# Fitting a helical minibinder to a DUF4625 domain

A β-sheet is an awkward surface to bind. Its backbone hydrogen bonds are largely spent between strands, so a helix lying across it depends on side chains, which must cover greasy groups without stranding polar ones away from water. That was the problem posed by a largely β-stranded site on a DUF4625 domain-containing protein from Ignavibacteria.

Target sequence: MKKIFPVILLVFLIIGCSKQEEKFELYSPVAFAYSLDNSWELNASCQAKGFAKKEYKGRLGAQVSFVIDLKTPEGIVKKDVQHGRVDQLADKDVIDLAINTQINLDSTYKAGKYTVIFNATDDYTGRKAKIERQFEL

Starting binder, 86 residues: NEFFFNESAASLSSANLRIFLRLMFRLQRLLRELRRAGKNSDGSKDIKRKYERLKRQIYKFIEENVPDPEERQFMKEALQEFEAQA

Backbone model:
């Protein structure tokens, strides 16, 4: 009896948390670089939906982590130029979460067409989503 | 100044509105710097160039990144009103 309870709980968690009705995805990517003297500020944003919600004391919580990669005009992918987490605890259901970032690009970034890559994880389920947006320096 | 910056206040294109407001705050800062520099100083020419460039970039942002026509019109009108008062 003692050994069965932990196994049943583990299996129940795996099966019970897998819902096919909502797909975790990113949408509406935006990227816009504002020129500074010898540098740039990249404003990069997208929306997340289909993330899991957990109830805590009558409120709904959501947690999405993200990592931003940047593809240069030459095709080199610079990994993890920015990362962060978006948390929310609300009294009502939250449909969307915004990922908003500002990334400073120093003078080593040449003019050209870049791609910002959003890599997001729904922290409650481990599900992953990715979206890209081109922008120019 | 920052008392209405609520990232969850409007789900409809809230990312675009947030970026627009950030760019508008930067434009306002450049205008203040231009006024402080004086009209004919050497520094004012550089500040004015940055101001005009950022203004063009905000129009470009609106055209390329804001899909909702009502939101585009609101942003264009706000920028035009800012310019009229500058």
């Amino acid at each position: 009896m003692k050994k069965i309870f932990p196994v049943i709980l583990l299996v129940f968690l795996i099966i019970g948390c897998s819902k096919q009705e909502e797909k975790f995805e990113l949408y509406s990517p935006v990227a816009f670089a504002y020129s500074l003297d010898n540098s740039w500020e990249l404003n990069a944003s997208c929306q997340a939906k289909g993330f899991a919600k957990k109830e805590y004391k009558g409120r709904l919580g959501a947690q999405v982590s993200f990592v931003i990669d940047l593809k240069t005009p030459e095709g080199i992918v610079k990994k993890d130029v920015q990362h962060g987490r978006v948390d929310q605890l609300a009294d009502k259901d939250v449909i969307d979460l915004a990922i908003n970032t500002q990334i400073n690009l120093d003078s080593t970034y040449k003019a050209g067409k870049y791609t910002v890559i959003f890599n997001a994880t729904d922290d409650y389920t481990g599900r992953k989503a990715k979206i890209e947006r081109q922008f120019e320096l | 100044n920052e008392f209405f910056f609520n990232e969850s206040a409007a789900s409809l294109s809230s990312a675009n509105l947030r970026i627009f407001l950030r760019l508008m705050f930067r434009l306002q800062r450049l205008l203040r710097e231009l006024r402080r520099a004086g009209k004919n100083s050497d520094g004012s020419k550089d500040i004015k160039r940055k101001y005009e460039r950022l203004k063009r970039q905000i129009y470009k942002f609106i055209e390329e990144n804001v899909p909702d026509p009502e939101e585009r019109q609101f942003m264009k009108e706000a920028l035009q009103e800012f310019e009229a008062q500058a």

All structures and binding effects described here were computed, and would need confirming by experiment. Each design was made from the best one so far, called the parent, and compared with it.

## The first helix and the start of the second

The first design had leucine in place of the binder's Ser8, in helix 1. The starting binder had no dependable placement on the target, so the serine had no known partners. The mutation was predicted to be neutral for binding. The placement remained uncertain, and the leucine was not kept.

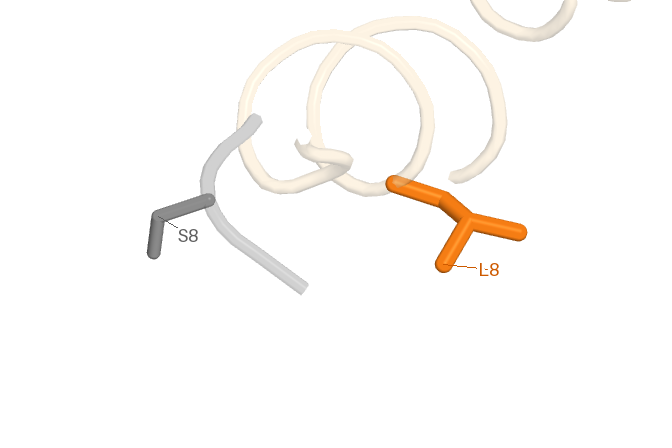
Leucine in place of Ser8, with the old binder laid onto the new pose and no target residue near enough to draw; close-ups show old side chains in gray, new ones in orange and target residues in blue. Each close-up shows one of several predicted models, with close polar atoms joined by dashes; some don't hold up in repeat predictions, and the text doesn't count them.

Next came proline in place of Ala15 and methionine in place of Asn16, both in helix 2 and likewise without known partners. This sequence was predicted to bind far more tightly and became the parent. A definite complex emerged, with Pro15 against the target's Ser28, Val30, Ser45, Cys46 and Gln47, and Met16 against its Val30. Proline suits the start of a helix and methionine offers flexible nonpolar surface, so either or both may have seated the binder.

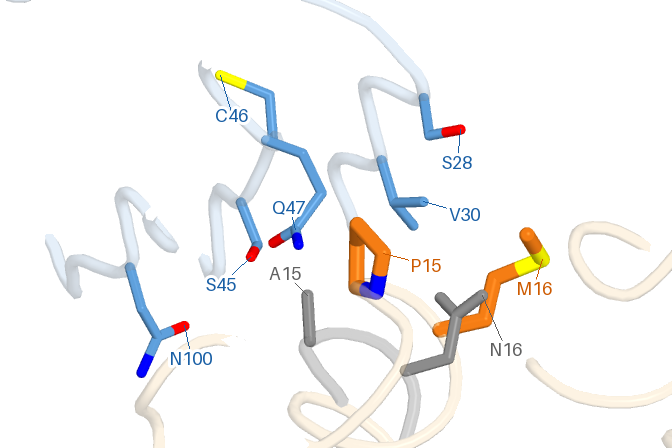
Proline in place of Ala15 and methionine in place of Asn16, beside the target's Ser28, Val30, Ser45, Cys46 and Gln47.

## Polar contacts along the second and third helices

Serine in place of Arg22 was combined with arginine in place of Asn65, in helix 3. Arg22 had formed a salt bridge with the target's Glu41, hydrogen-bonded to its Asn43 and touched its Gln102, while Asn65 had hydrogen-bonded to its Arg133. The pair greatly weakened predicted affinity and was dropped. No reliable pose remained. Serine probably lacked arginine's reach, and Arg65 may have repelled the target's Arg133.

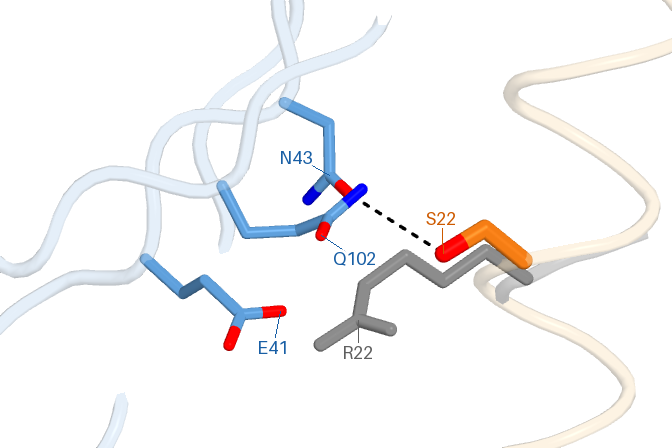
Serine in place of Arg22, with the target's Glu41, Asn43 and Gln102.

Another design had tyrosine in place of Glu2, a loop residue without lasting target contact, and arginine in place of Gln57. That helix 3 glutamine had rested against the target's Phe32, Tyr34 and Ser35, hydrogen-bonding to the serine's backbone. When both went into the binder, computed affinity fell steeply. The pose again became uncertain, leaving no contacts to explain why, and neither was retained.

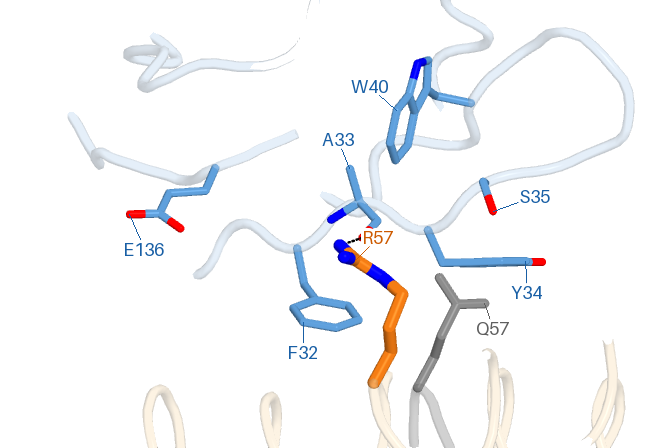
Arginine in place of Gln57, near the target's Phe32, Tyr34 and Ser35.

## The face of the second helix

Tryptophan in place of Arg18 was paired with alanine in place of Leu23. The arginine had hydrogen-bonded to the target's Ser45, Gln47 and Cys46 backbone and touched its Ala98 and Asn100; the leucine had lain against its Phe32 and Tyr34. The modelled outcome was a far more stable complex, and both were carried forward.

Trp18 lay across the target's Asn43, Ser45, Asn100 and Thr101, while Ala23 kept the Phe32 contact. The binder's Ile19 gained the target's Phe32 and Ala44, although Arg22 lost its salt bridge. A broad ring and a smaller side chain may together have let the helix settle closer.

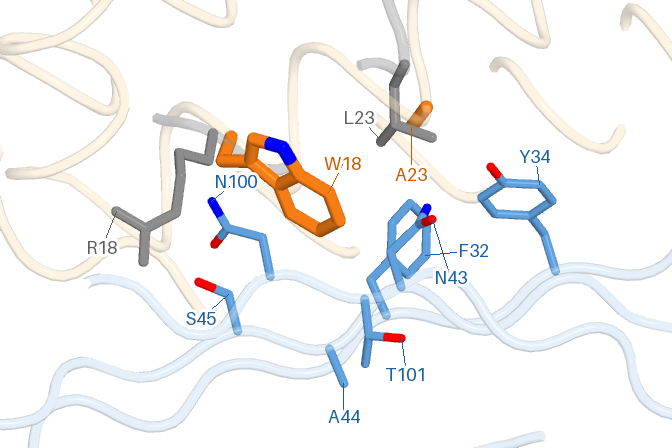
Tryptophan in place of Arg18 and alanine in place of Leu23, with the target's Phe32, Tyr34, Asn43, Ser45, Asn100 and Thr101.

Asparagine in place of Trp18 then changed that ring alone. With this mutation, binding was predicted to be much poorer, so tryptophan stayed. Asn18 hydrogen-bonded to the target's Ser45 and touched its Asn100, but no longer reached its Asn43 or Thr101. Even on this polar patch, broad coverage was apparently worth more than a hydrogen bond.

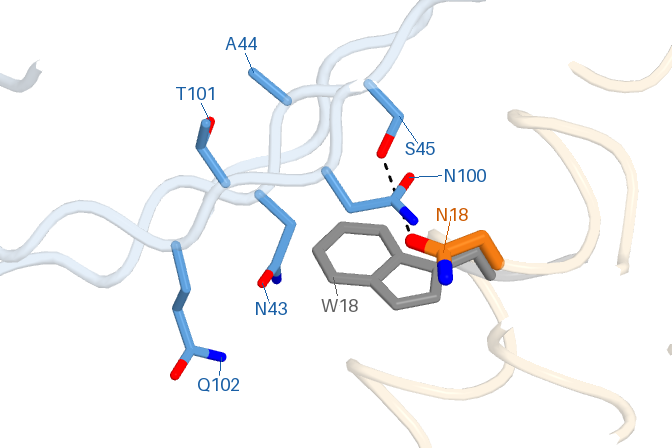
Asparagine in place of Trp18, over the target's Asn43, Ser45, Asn100 and Thr101.

## Around the target's Phe32 and Tyr34

Leucine in place of Phe61 came with alanine in place of Asn65. In helix 3, Phe61 had packed against the target's Val30 and Phe32, and Asn65 had hydrogen-bonded to its Arg133. Applied to this binder, the pair was predicted to be highly detrimental and was rejected. Leu61 reached only Phe32, and Ala65 merely grazed Val30 and Arg133. The binder's Ile58 also left the target's Phe32. Reduced packing and the missing hydrogen bond could both have contributed.

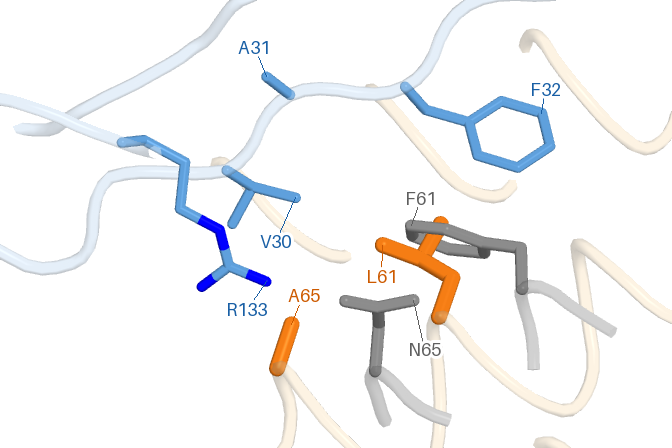
Leucine in place of Phe61 and alanine in place of Asn65, with the target's Val30, Phe32 and Arg133.

The next design had threonine in place of Ser13, a loop residue free of the target, and valine in place of Gln57, which now touched the target's Tyr34. It was predicted to bind about as tightly, and the parent stood. Thr13 stayed free, while Val57 met the target's Phe32 instead, plausibly an even trade between aromatic neighbors.

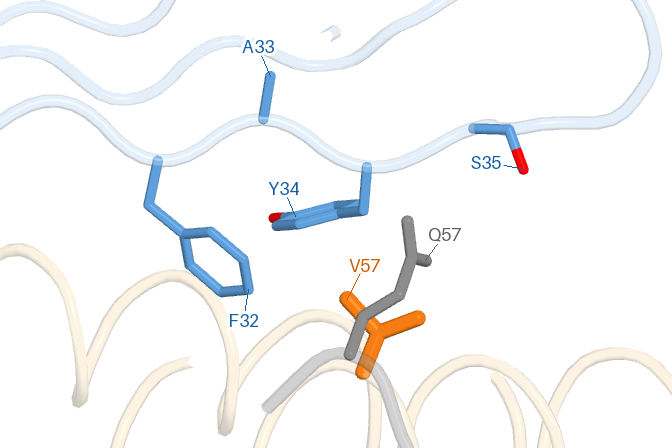
Valine in place of Gln57, near the target's Phe32 and Tyr34.

Valine in place of Ala23 enlarged a side chain resting on the target's Phe32. It weakened predicted affinity and was not kept. Val23 still touched Phe32, but the binder's Ile19 lost the target's Ala44 and Ser45 while gaining its Ala31. The extra bulk probably nudged helix 2 out of position.

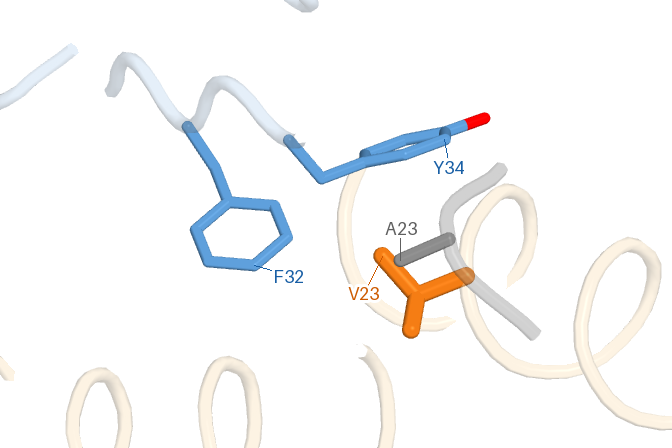
Valine in place of Ala23, beside the target's Phe32 and Tyr34.

Lysine in place of Arg26 altered a helix 2 residue that lay against the target's Tyr34 and formed a salt bridge with its Glu41. Computed affinity held, and the parent was retained. Lys26 kept the tyrosine contact without the salt bridge, suggesting that this ion pair contributed little.

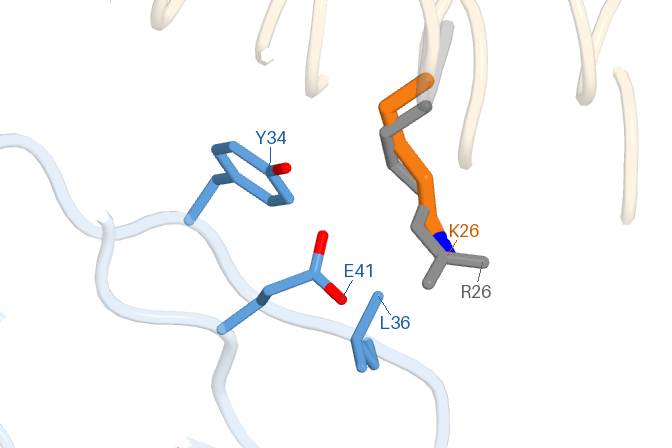
Lysine in place of Arg26, with the target's Tyr34, Leu36 and Glu41.

## The middle of the interface and its surroundings

Valine in place of Ile19 shortened a side chain that touched the target's Val30, Phe32, Asn43, Ala44 and Ser45. The modelled complex was stabilized, and this design became the parent. Val19 gave up Ser45 but kept the rest and added a hydrogen bond between its backbone and Asn43. The binder's Ala23 also reached the target's Tyr34. Removing one carbon seemingly allowed a closer approach.

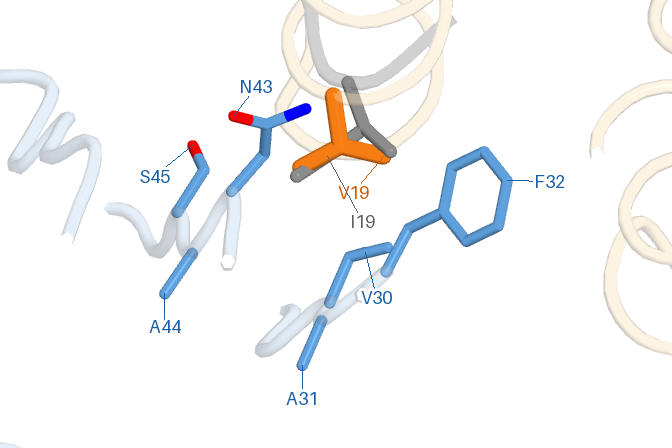
Valine in place of Ile19, among the target's Val30, Phe32, Asn43, Ala44 and Ser45.

Tryptophan in place of Met16 accompanied methionine in place of Gln57. The old residues had touched the target's Val30 and Tyr34, respectively. Binding was expected to be comparable, so neither was adopted. Both contacts persisted and Met57 added the target's Phe32, but the binder's Val19 lost its backbone hydrogen bond. Gains and losses may have cancelled.

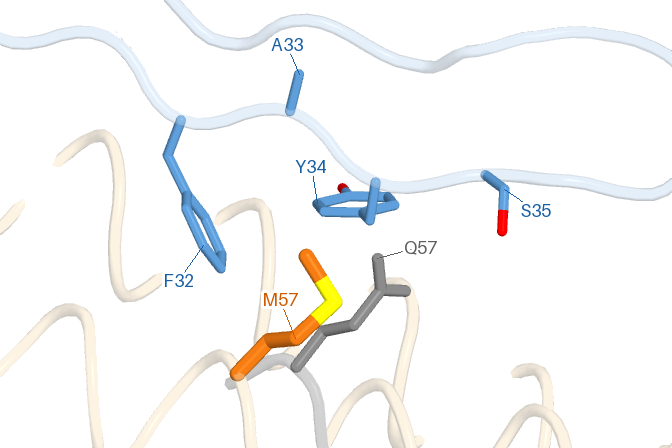
Methionine in place of Gln57, near the target's Phe32 and Tyr34.

## The third helix and the loop beyond it

Leucine in place of Phe61, which in this parent touched the target's Phe32, was paired with glycine in place of Pro67, a loop residue without steady target contact. The combination was predicted to be detrimental and was discarded. Leu61 still met Phe32 and Gly67 stayed clear, but the binder's Val19 lost its backbone hydrogen bond and the target's Ala44, hinting at a shifted pose.

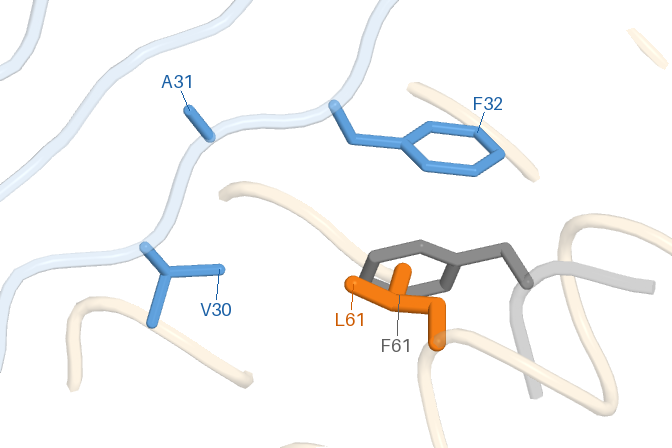
Leucine in place of Phe61, with the target's Val30, Ala31 and Phe32.

Leucine in place of Phe61 was then made alone, at the same Phe32 contact. This sequence was predicted to bind more loosely, so phenylalanine stayed. The binder's Leu54 and Gln57 joined Leu61 against the target's Phe32, while Val19 lost the target's Asn43 and Ala44. The aromatic ring probably helped hold both helices in register.

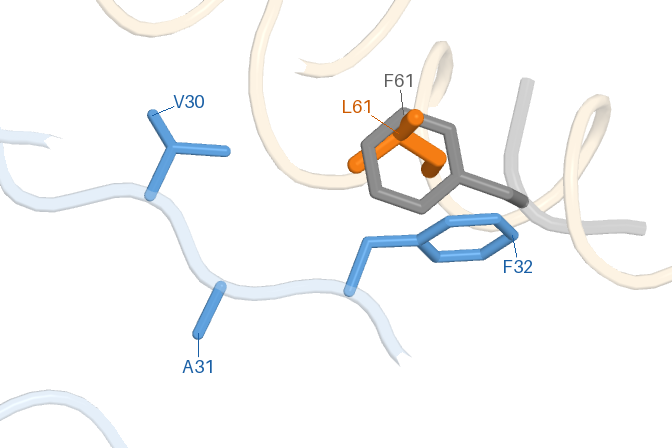
Leucine in place of Phe61 as a single mutation, near the target's Val30 and Phe32.

Serine in place of Glu52, a helix 3 residue without lasting target contact, was also combined with leucine in place of Phe61. The pair weakened predicted affinity and was set aside. Ser52 stayed clear, Leu61 kept the target's Phe32, and Val19 lost the same partners, so the leucine was probably responsible.

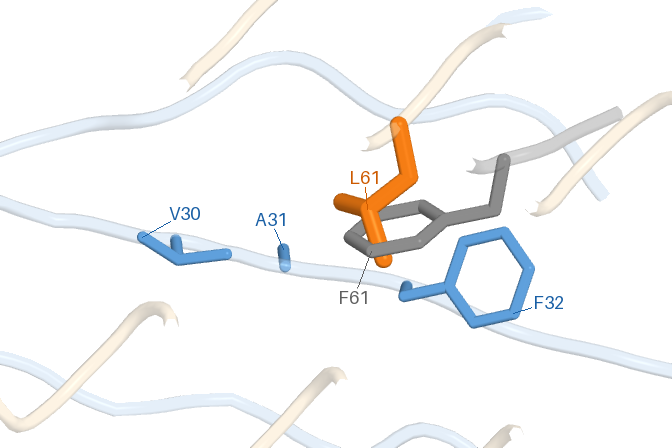
Leucine in place of Phe61 in the design carrying Ser52, with the target's Val30 and Phe32.

## Inner and outer positions on the two helices

Glutamine in place of Arg29 and aspartate in place of Glu63 changed helix residues that did not steadily touch the target. Computed affinity held, and neither was kept. The new side chains also stayed clear, and contact shifts elsewhere had no evident net effect.

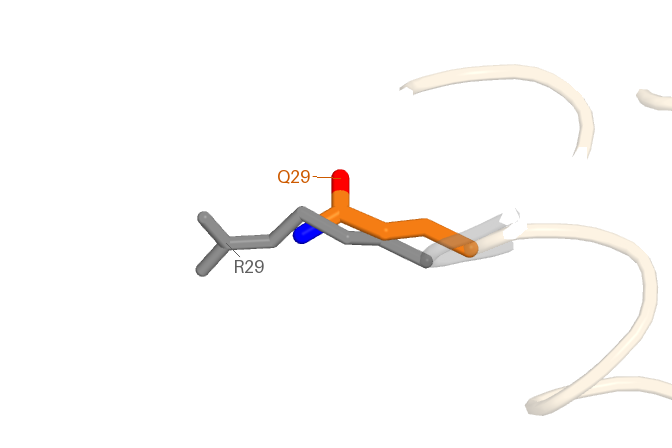
Glutamine in place of Arg29, with no target residue near enough to draw.

Alanine in place of Val19 came with phenylalanine in place of Leu54. Val19 had touched the target's Val30, Phe32, Asn43 and Ala44, with a backbone hydrogen bond to Asn43; Leu54 had rested on its Tyr34. The outcome was a severe predicted destabilization, and the design was dropped. No trustworthy pose survived. Alanine may have left a cavity, or phenylalanine may have crowded the tyrosine.

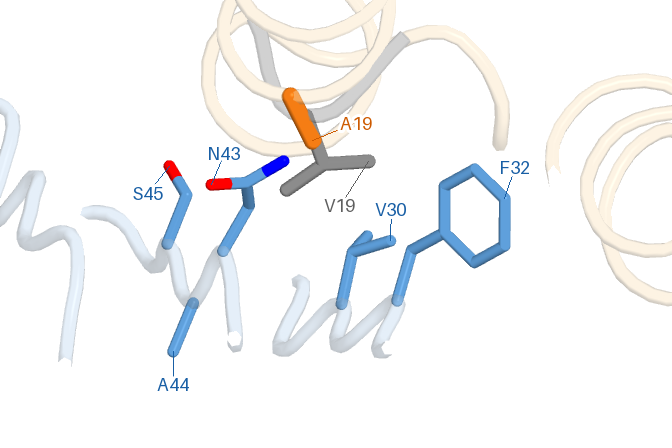
Alanine in place of Val19, laid onto the parent's pose, with the target's Val30, Phe32, Asn43 and Ala44.

Valine in place of Ala23 was tried on the present parent, where the alanine touched the target's Phe32 and Tyr34. Binding was predicted to be poorer, and alanine stayed. Val23 touched only Phe32, and the binder's Val19 lost its backbone hydrogen bond and the target's Ala44. The branched side chain again seemed to displace the helix.

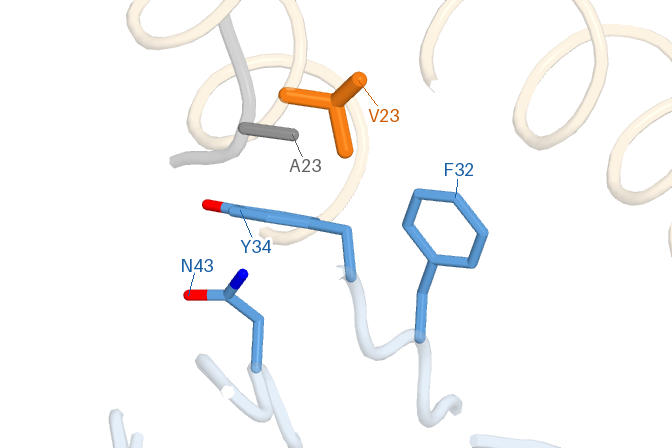
Valine in place of Ala23, with the target's Phe32, Tyr34 and Asn43.

Aspartate in place of Phe25, which had no lasting target contact, was paired with arginine in place of Gln57, which touched the target's Tyr34. The pair was predicted to be neutral and was not adopted. Asp25 stayed clear. Arg57 lay against the target's Phe32 and Tyr34 and hydrogen-bonded to the backbones of its Ala33 and Glu136, perhaps offsetting hydrogen bonds lost by the binder's Val19 and Arg22. Arginine here could therefore be tolerated, so the earlier collapse may have reflected Tyr2 or the different parent.

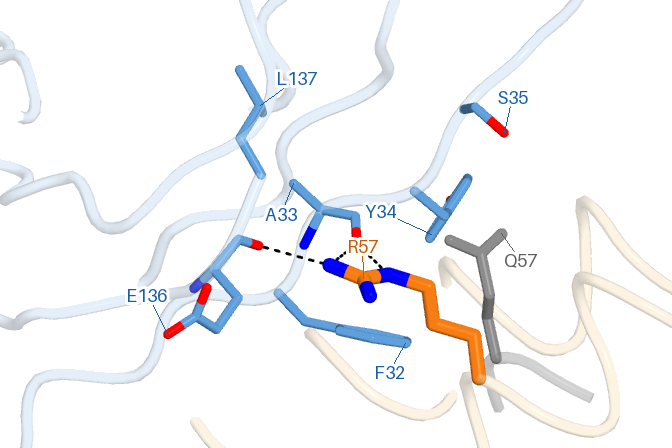
Arginine in place of Gln57, with the target's Phe32, Ala33, Tyr34 and Glu136.

## The assembled interface

The best design carried Pro15, Met16, Trp18, Val19 and Ala23. It was predicted to bind far better than the starting binder, through a confidently modelled interface.

Final binder: NEFFFNESAASLSSPMLWVFLRAMFRLQRLLRELRRAGKNSDGSKDIKRKYERLKRQIYKFIEENVPDPEERQFMKEALQEFEAQA

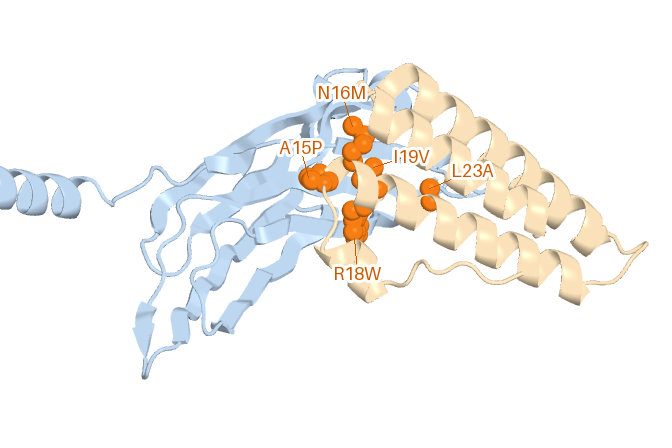
The whole final complex, with the target pale blue, the binder pale orange and side chains that differ from the start as orange spheres.

The predictions favored a closely seated helix 2. Binder positions 15 and 16 took proline and a sizeable nonpolar residue against the target's Val30, though their separate contributions were unresolved. Position 18 favored tryptophan's broad ring over the target's Asn43, Ser45, Asn100 and Thr101. Position 19 preferred valine to isoleucine, and position 23 preferred alanine to valine beside the target's Phe32 and Tyr34. On helix 3, position 61 favored phenylalanine against the target's Phe32, flanked by the nonpolar contacts of the binder's Leu54 and Ile58.

Around this core, the binder's Arg26 paired with the target's Glu41, and its Arg49 and Arg53 with the target's Asp37. The Arg26 and Arg49 bridges could be lost with little predicted cost, and position 57 accepted varied side chains. The binder's Arg22 and Asn65 looked safer left alone, although neither was tested singly. Above all, the predictions argued against a small polar residue at 18, added bulk at 23 and exchanging the ring at 61 for leucine.